# Designing a minibinder against a VWA domain-containing protein

The target is a VWA domain-containing protein.

Target sequence: MSKPPDRPGGGRSAGSGGGVVPASDAVAAFLRKVESLPQPVRPASGRRGRLIFAVDATASRQPSWDRACHLQAEMFLATRDLGGLAVQLAYWRGHREFAATPFLTEAEELARRMAGVQCLGGQTQVLRALRHAKAETTKERVHALVLVGDAFEEEVDPACHEAGELRLRGTPVFCFHEGADPRAGDAFRQIARVAGGAYAPFDSASAETLRALLRAVAVYAAGGHAALLRLPGSAAQVIAGQLPAPAAAPRR

Starting binder sequence: QPPSRYSEKLLEDIEQILRRREENGENGDEDNADIEFTLYNDDEDYSFTLAQLRYILRLYRRQ

Every structure and every gain or loss in binding described here comes from computation, not experiment.

Candidate 1. I35L changes a binder loop residue that rests against target Thr101. The interface after this change is predicted to be more stable, and the candidate becomes the parent, the best design so far and the base for further changes. Leu35 touches the same threonine, so the contacts do not explain the gain, though its different branching may fit better.

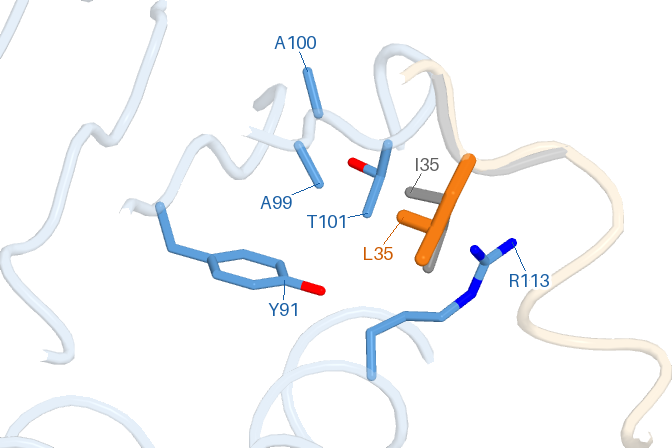
I35L near target Tyr91, Ala99, Thr101 and Arg113, with the old side chain gray, the new one orange and target residues blue. Only one of the repeated predictions is pictured each time, with dashes for its possible hydrogen bonds; only those that persist from model to model count as bonds in the text.

Candidate 2. K9A, E26R and F37K come together. Binder Lys9 sits near the like-charged target Arg96, Glu26 forms a salt bridge with target Arg93, and Phe37 lies against target Glu97 and Ala99. The combination is predicted to strongly disfavor complex formation and is dropped. No reliable binding arrangement emerges. Placing a positive charge by Arg93 and losing an aromatic contact could both hurt, but their effects cannot be separated.

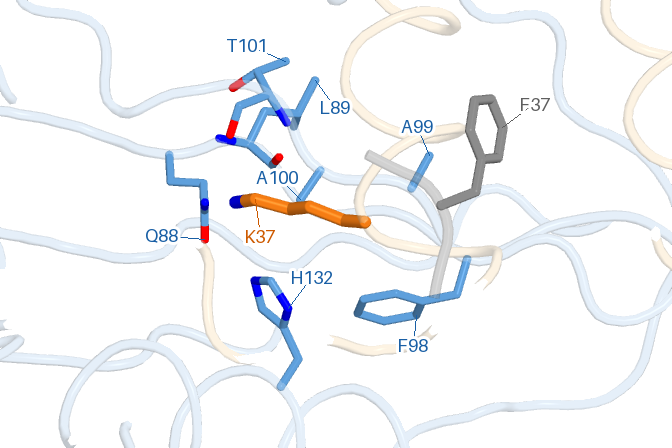
F37K laid onto the parent's pose, near target Phe98, Ala99, Ala100 and Thr101.

Candidate 3. N24L replaces a residue in the binder's helix that hydrogen-bonds to target Gln118, and E36S replaces a first-strand residue whose backbone pairs with target Ala100. With both adopted, the target is expected to be held more tightly, making this the parent. Leu24 nestles against Gln118 and target Leu120, while Ser36 keeps the backbone bond. The added nonpolar contact is a plausible cause, although neither change is tested alone.

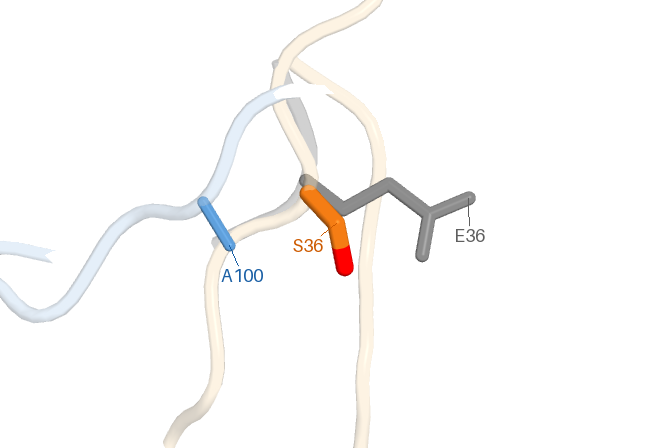
E36S beside target Ala100.

Candidate 4. K9E reverses the charge of the binder helix lysine near target Arg96. The modelled interface is about as stable as before, so the parent stays. Glu9 does form a salt bridge with Arg96. Exposed ion pairs often contribute little because water competes for both partners, which may be the case here.

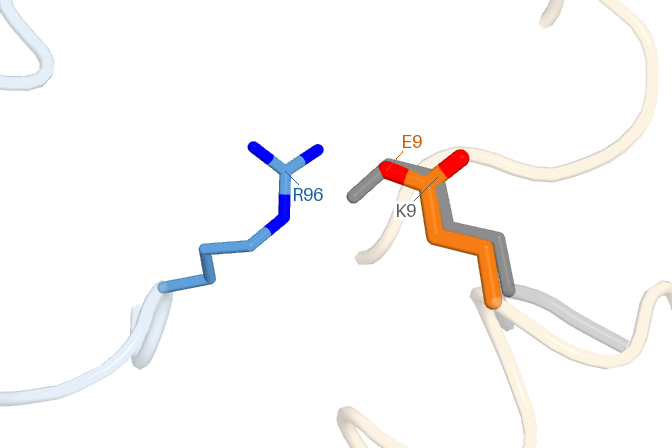
K9E beside target Arg96.

Candidate 5. D13E lengthens a binder helix residue that hydrogen-bonds to target His95 and forms a salt bridge with Arg96. T38Y enlarges a strand residue that pairs with the backbone of target Phe98 and touches Arg128. Together they are predicted to disfavor complex formation and are discarded. Glu13 keeps the salt bridge but loses His95, and Tyr38 keeps the backbone bond but trades Arg128 for packing against target Phe98 and His132. Either loss could matter.

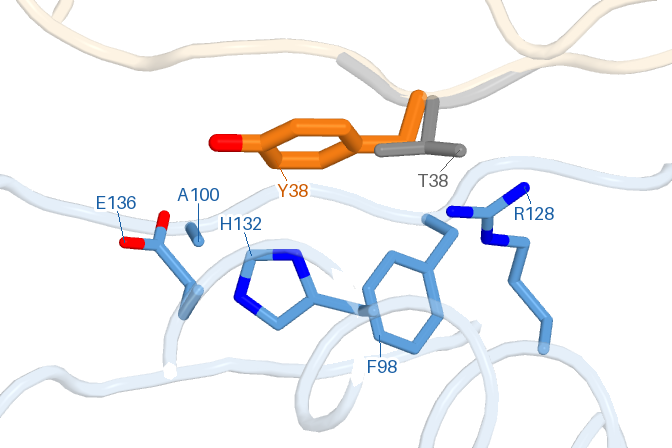
T38Y near target Phe98, Arg128 and His132.

Candidate 6. R21M removes a binder helix arginine that lies against target Glu97 and forms a salt bridge with it, close to the like-charged Arg93. The target is expected to be held more weakly, and the parent stands. Met21 finds no lasting partner. Binder Arg20 takes over the salt bridge, but Asp13 loses its bond to target His95 and Phe37 loses contact with Glu97. Arg21 therefore seems to help seat its neighbors as well as supply a charge.

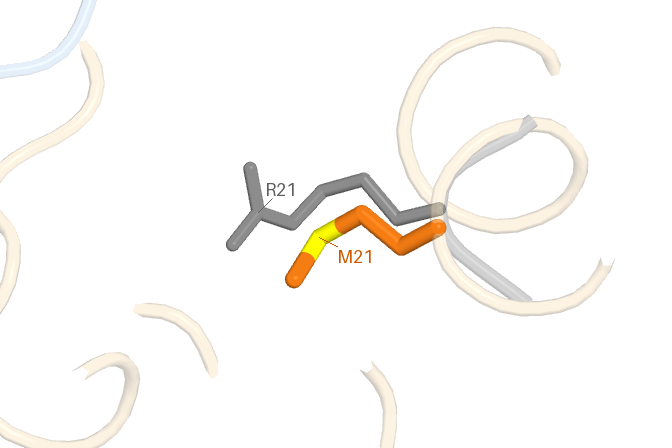
R21M, with the parent binder laid onto the new pose and no target residue close enough to draw.

Candidate 7. L24E puts a charge where the binder touches target Gln118 and Leu120, and Y40F removes the hydroxyl from a strand residue that only grazes target Arg96, Arg128 and Arg131. The resulting interface is computed to be less stable, so neither is kept. Glu24 gives up Leu120 and pairs with target Arg93, which binder Glu26 loses. Phe40 remains marginal, and binder Arg21 gains a hydrogen bond to target Tyr91. Sacrificing nonpolar packing merely to relocate a salt bridge may account for the decline.

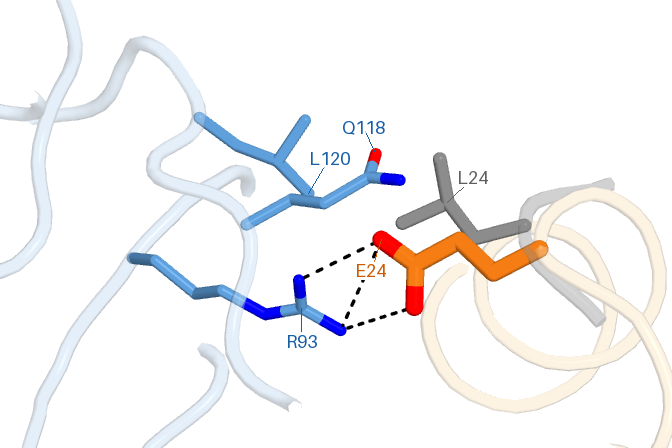
L24E among target Arg93, Gln118 and Leu120.

Candidate 8. E26H alters the binder loop's partner for target Arg93, and T38W alters the strand residue at target Phe98 and Arg128. The pair is predicted to strongly disfavor complex formation and is rejected. The binder shifts: His26 touches target Leu120, Trp38 pairs with the backbone of target Arg96, and Asp34 now pairs with target Ala100. Binder Asp13 and Ile17 lose contacts with target His95, Arg96 and Glu97. The strand appears to slip out of register, perhaps to accommodate the bulky indole.

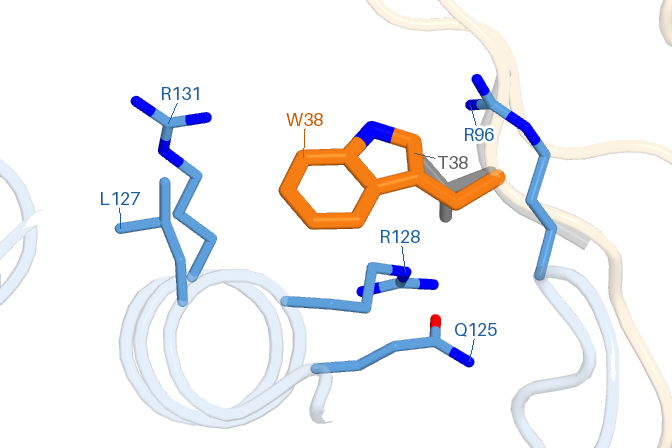
T38W near target Arg96, Leu127, Arg128 and Arg131, with the parent binder laid onto the new pose.

Candidate 9. K9E returns with E30P and Y40E. Binder Lys9 lies near target Arg96, loop residue Glu30 has no stable partner, and Tyr40 skims target Arg96, Arg128 and Arg131. With all three, the target is expected to be held more tightly, and this becomes the parent. Glu40 forms salt bridges with both Arg96 and Arg128, while Glu9 and Pro30 make no persistent contact. An acid within this arginine cluster is the likeliest explanation, especially as K9E alone did little, though proline might also stiffen the loop.

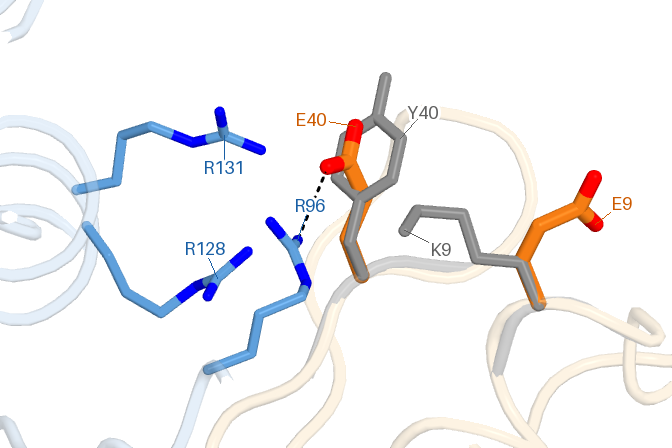
Y40E and K9E with target Arg96, Arg128 and Arg131.

Candidate 10. E26Q, T38I and D45E are combined. Binder Glu26 pairs with target Arg93, Thr38 meets target Phe98 and Arg128, and Asp45, on the second strand, forms salt bridges with target Arg128 and Arg131. The predicted interface is much less stable, and the parent stays. Gln26 hydrogen-bonds to Arg93 and the backbone of target Gly116. Ile38 touches Arg128 and Arg131 but loses the Phe98 backbone bond, Glu45 trades Arg131 for target His132, and binder Glu40 loses Arg128. Disrupted strand pairing and charge pairing may both contribute.

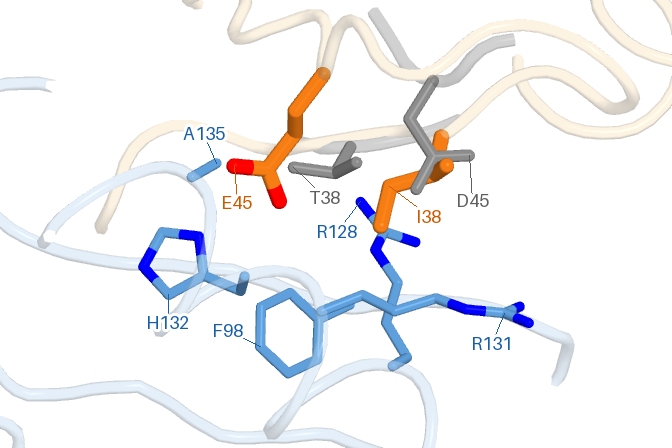
D45E and T38I near target Phe98, Arg128, Arg131 and His132, with the parent binder laid onto the new pose.

Candidate 11. T38I alone replaces the hydroxyl-bearing binder residue at target Phe98 and Arg128 with a larger, nonpolar one. It is predicted to strongly disfavor complex formation and is not kept. The binder has no dependable placement, leaving no contacts to explain why. This change could by itself account for the previous result.

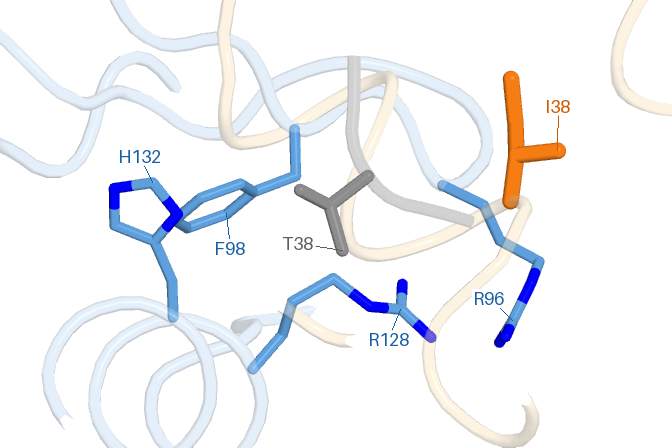
T38I laid onto the parent's pose, near target Arg96, Phe98, Arg128 and His132.

Candidate 12. T38I, at that same site, is joined by E8Q in the helix and Y46L in the second strand, where neither binder residue has a regular target contact. The target is expected to be held about equally tightly, so the parent remains. Ile38 now keeps the backbone bond and lies against target Phe98, Arg128 and His132, while Gln8 and Leu46 still have no partner. Isoleucine can apparently fit in some sequence backgrounds, but the contacts do not reveal why this one allows it.

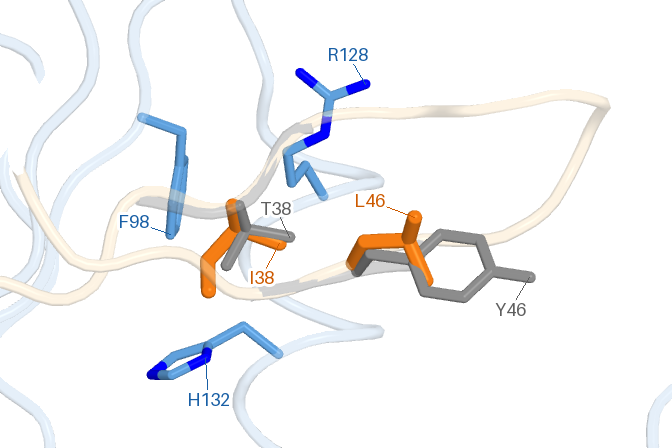
T38I and Y46L, shown with target Phe98, Arg128 and His132.

Candidate 13. R21M and E26Q remove the binder charges that pair with target Glu97 and Arg93, respectively. The modelled interface is less stable, and the pair is dropped. Gln26 hydrogen-bonds to Arg93 and the target Gly116 backbone, but Met21 is again unengaged and binder Asp13 again loses target His95. The resemblance to candidate 6 points toward the missing arginine.

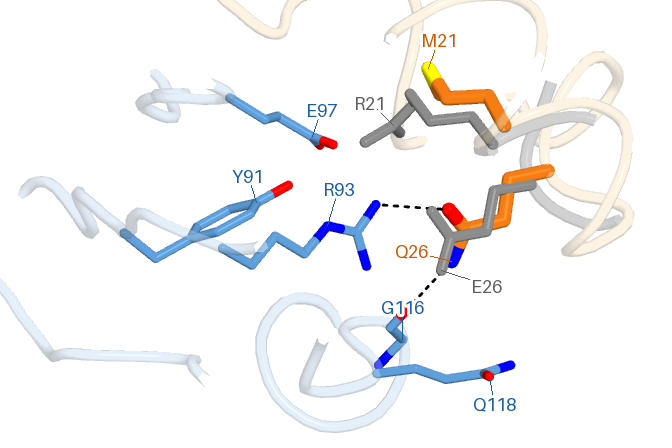
E26Q and R21M near target Arg93, Glu97 and Gly116.

Candidate 14. R21Y replaces the binder's partner for target Glu97, and L35T shrinks the residue resting on target Thr101. Together they are predicted to strongly disfavor complex formation and are discarded. Tyr21 hydrogen-bonds to target Tyr91, and Thr35 only brushes target Ala99, Ala100 and Arg113. Binder Arg20 picks up Glu97 and Ser36 gains a bond to Ala100, but Asp13 and Gln16 both leave target His95. Loosening the helix and the loop at once may explain the size of the loss.

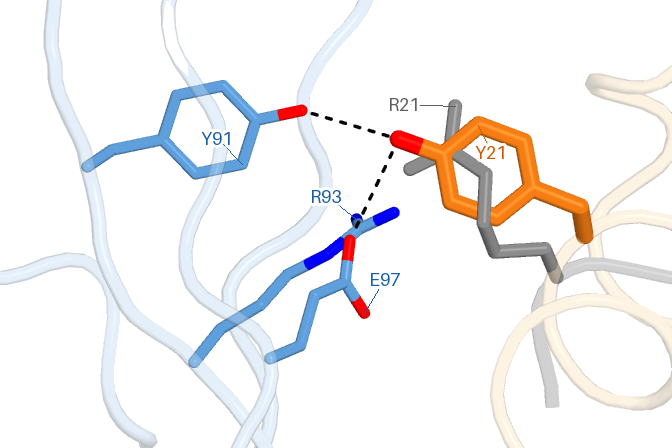
R21Y near target Tyr91, Arg93 and Glu97.

Candidate 15. E26Q alone neutralizes the binder's partner for target Arg93. The target is expected to be held about as tightly as before, and the parent is retained. Gln26 hydrogen-bonds to Arg93 and the target Gly116 backbone, and binder Asp13 adds packing against target His95. These contacts seem to make up for the salt bridge, suggesting that the losses in candidates 10 and 13 stem mainly from their other changes.

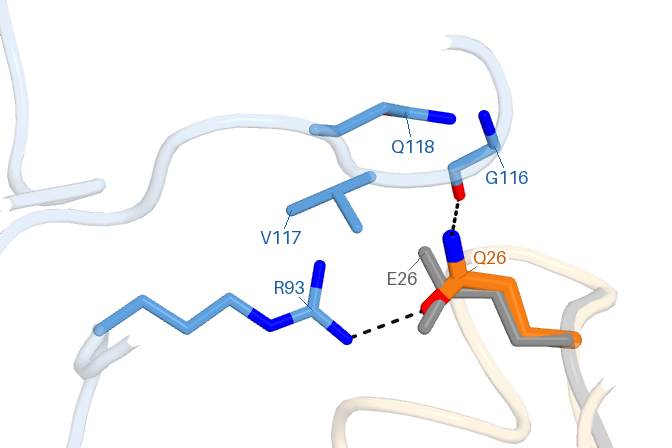
E26Q near target Arg93, Gly116 and Gln118.

Candidate 16. L35K, F37Y and E40R change the binder residues that contact, respectively, target Thr101, target Glu97 and Ala99, and target Arg96 and Arg128. The computed interface is less stable, so the parent stays. Lys35 keeps Thr101 and adds target Tyr91 and Ala100, and Tyr37 preserves the phenylalanine's contacts. Arg40, however, loses both salt bridges and sits near target Arg131. Binder Asp45 also loses Arg128, although Glu9 picks up Arg96. Charge repulsion is the most plausible cause, but it is not isolated.

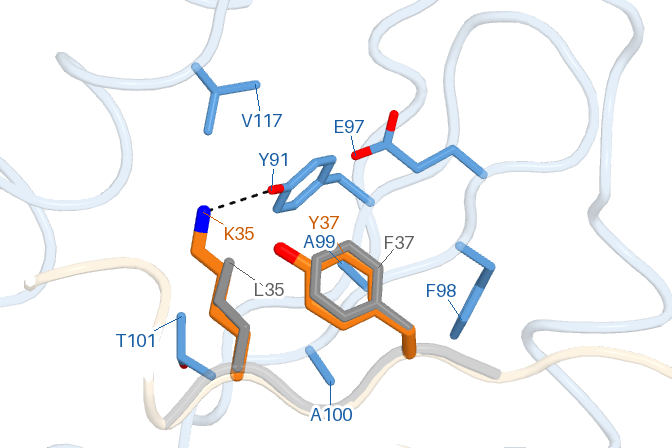
L35K and F37Y near target Tyr91, Glu97, Ala99 and Thr101.

The best design overall is candidate 9, which carries K9E, N24L, E30P, I35L, E36S and Y40E. It is predicted to bind far better than the starting design, and its interface is modelled with confidence.

Final binder sequence: QPPSRYSEELLEDIEQILRRREELGENGDPDNADLSFTLENDDEDYSFTLAQLRYILRLYRRQ

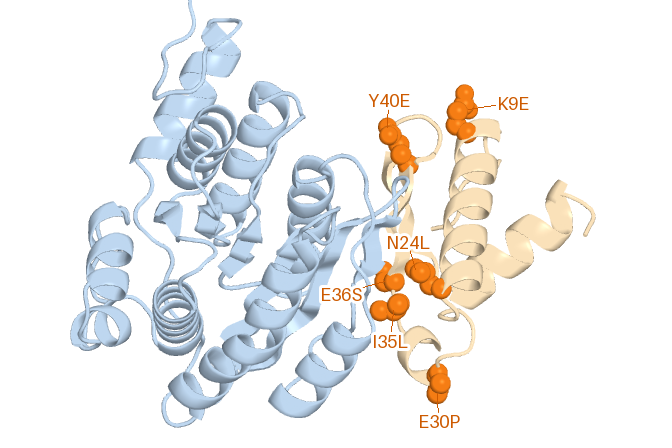
The final complex, with the target pale blue, the binder pale orange and side chains that differ from the start as orange spheres.

For this target, the predictions favor a binder strand that pairs with the backbone of target Phe98 and Ala100 through positions 38 and 36. Threonine is the safest choice at 38, since larger residues accompany losses in all but one background. Nonpolar packing supports this pairing, with binder Leu35 on target Thr101, Phe37 on Glu97 and Ala99, and Leu24 on Leu120.

The predictions also favor acids facing the target's many arginines: binder Asp13 at Arg96, Asp31 at Arg112, Asp34 at Arg113, Glu40 at Arg96 and Arg128, and Asp45 at Arg128 and Arg131. The contacts of Asp31 and Asp34 appear in the models but are never tested by a change. Position 26 accepts glutamate or glutamine at target Arg93, while an acid at 9 adds little on its own. The key positive charge is binder Arg21, which pairs with target Glu97 and seems to keep Asp13 bonded to target His95.

The changes to avoid, by these predictions, are replacing Arg21 and putting bulk at 38. On the less certain evidence of combined changes, so are positive charges at 26, 37 or 40, an acid at 24, a small polar residue at 35, and longer acids at 13 or 45.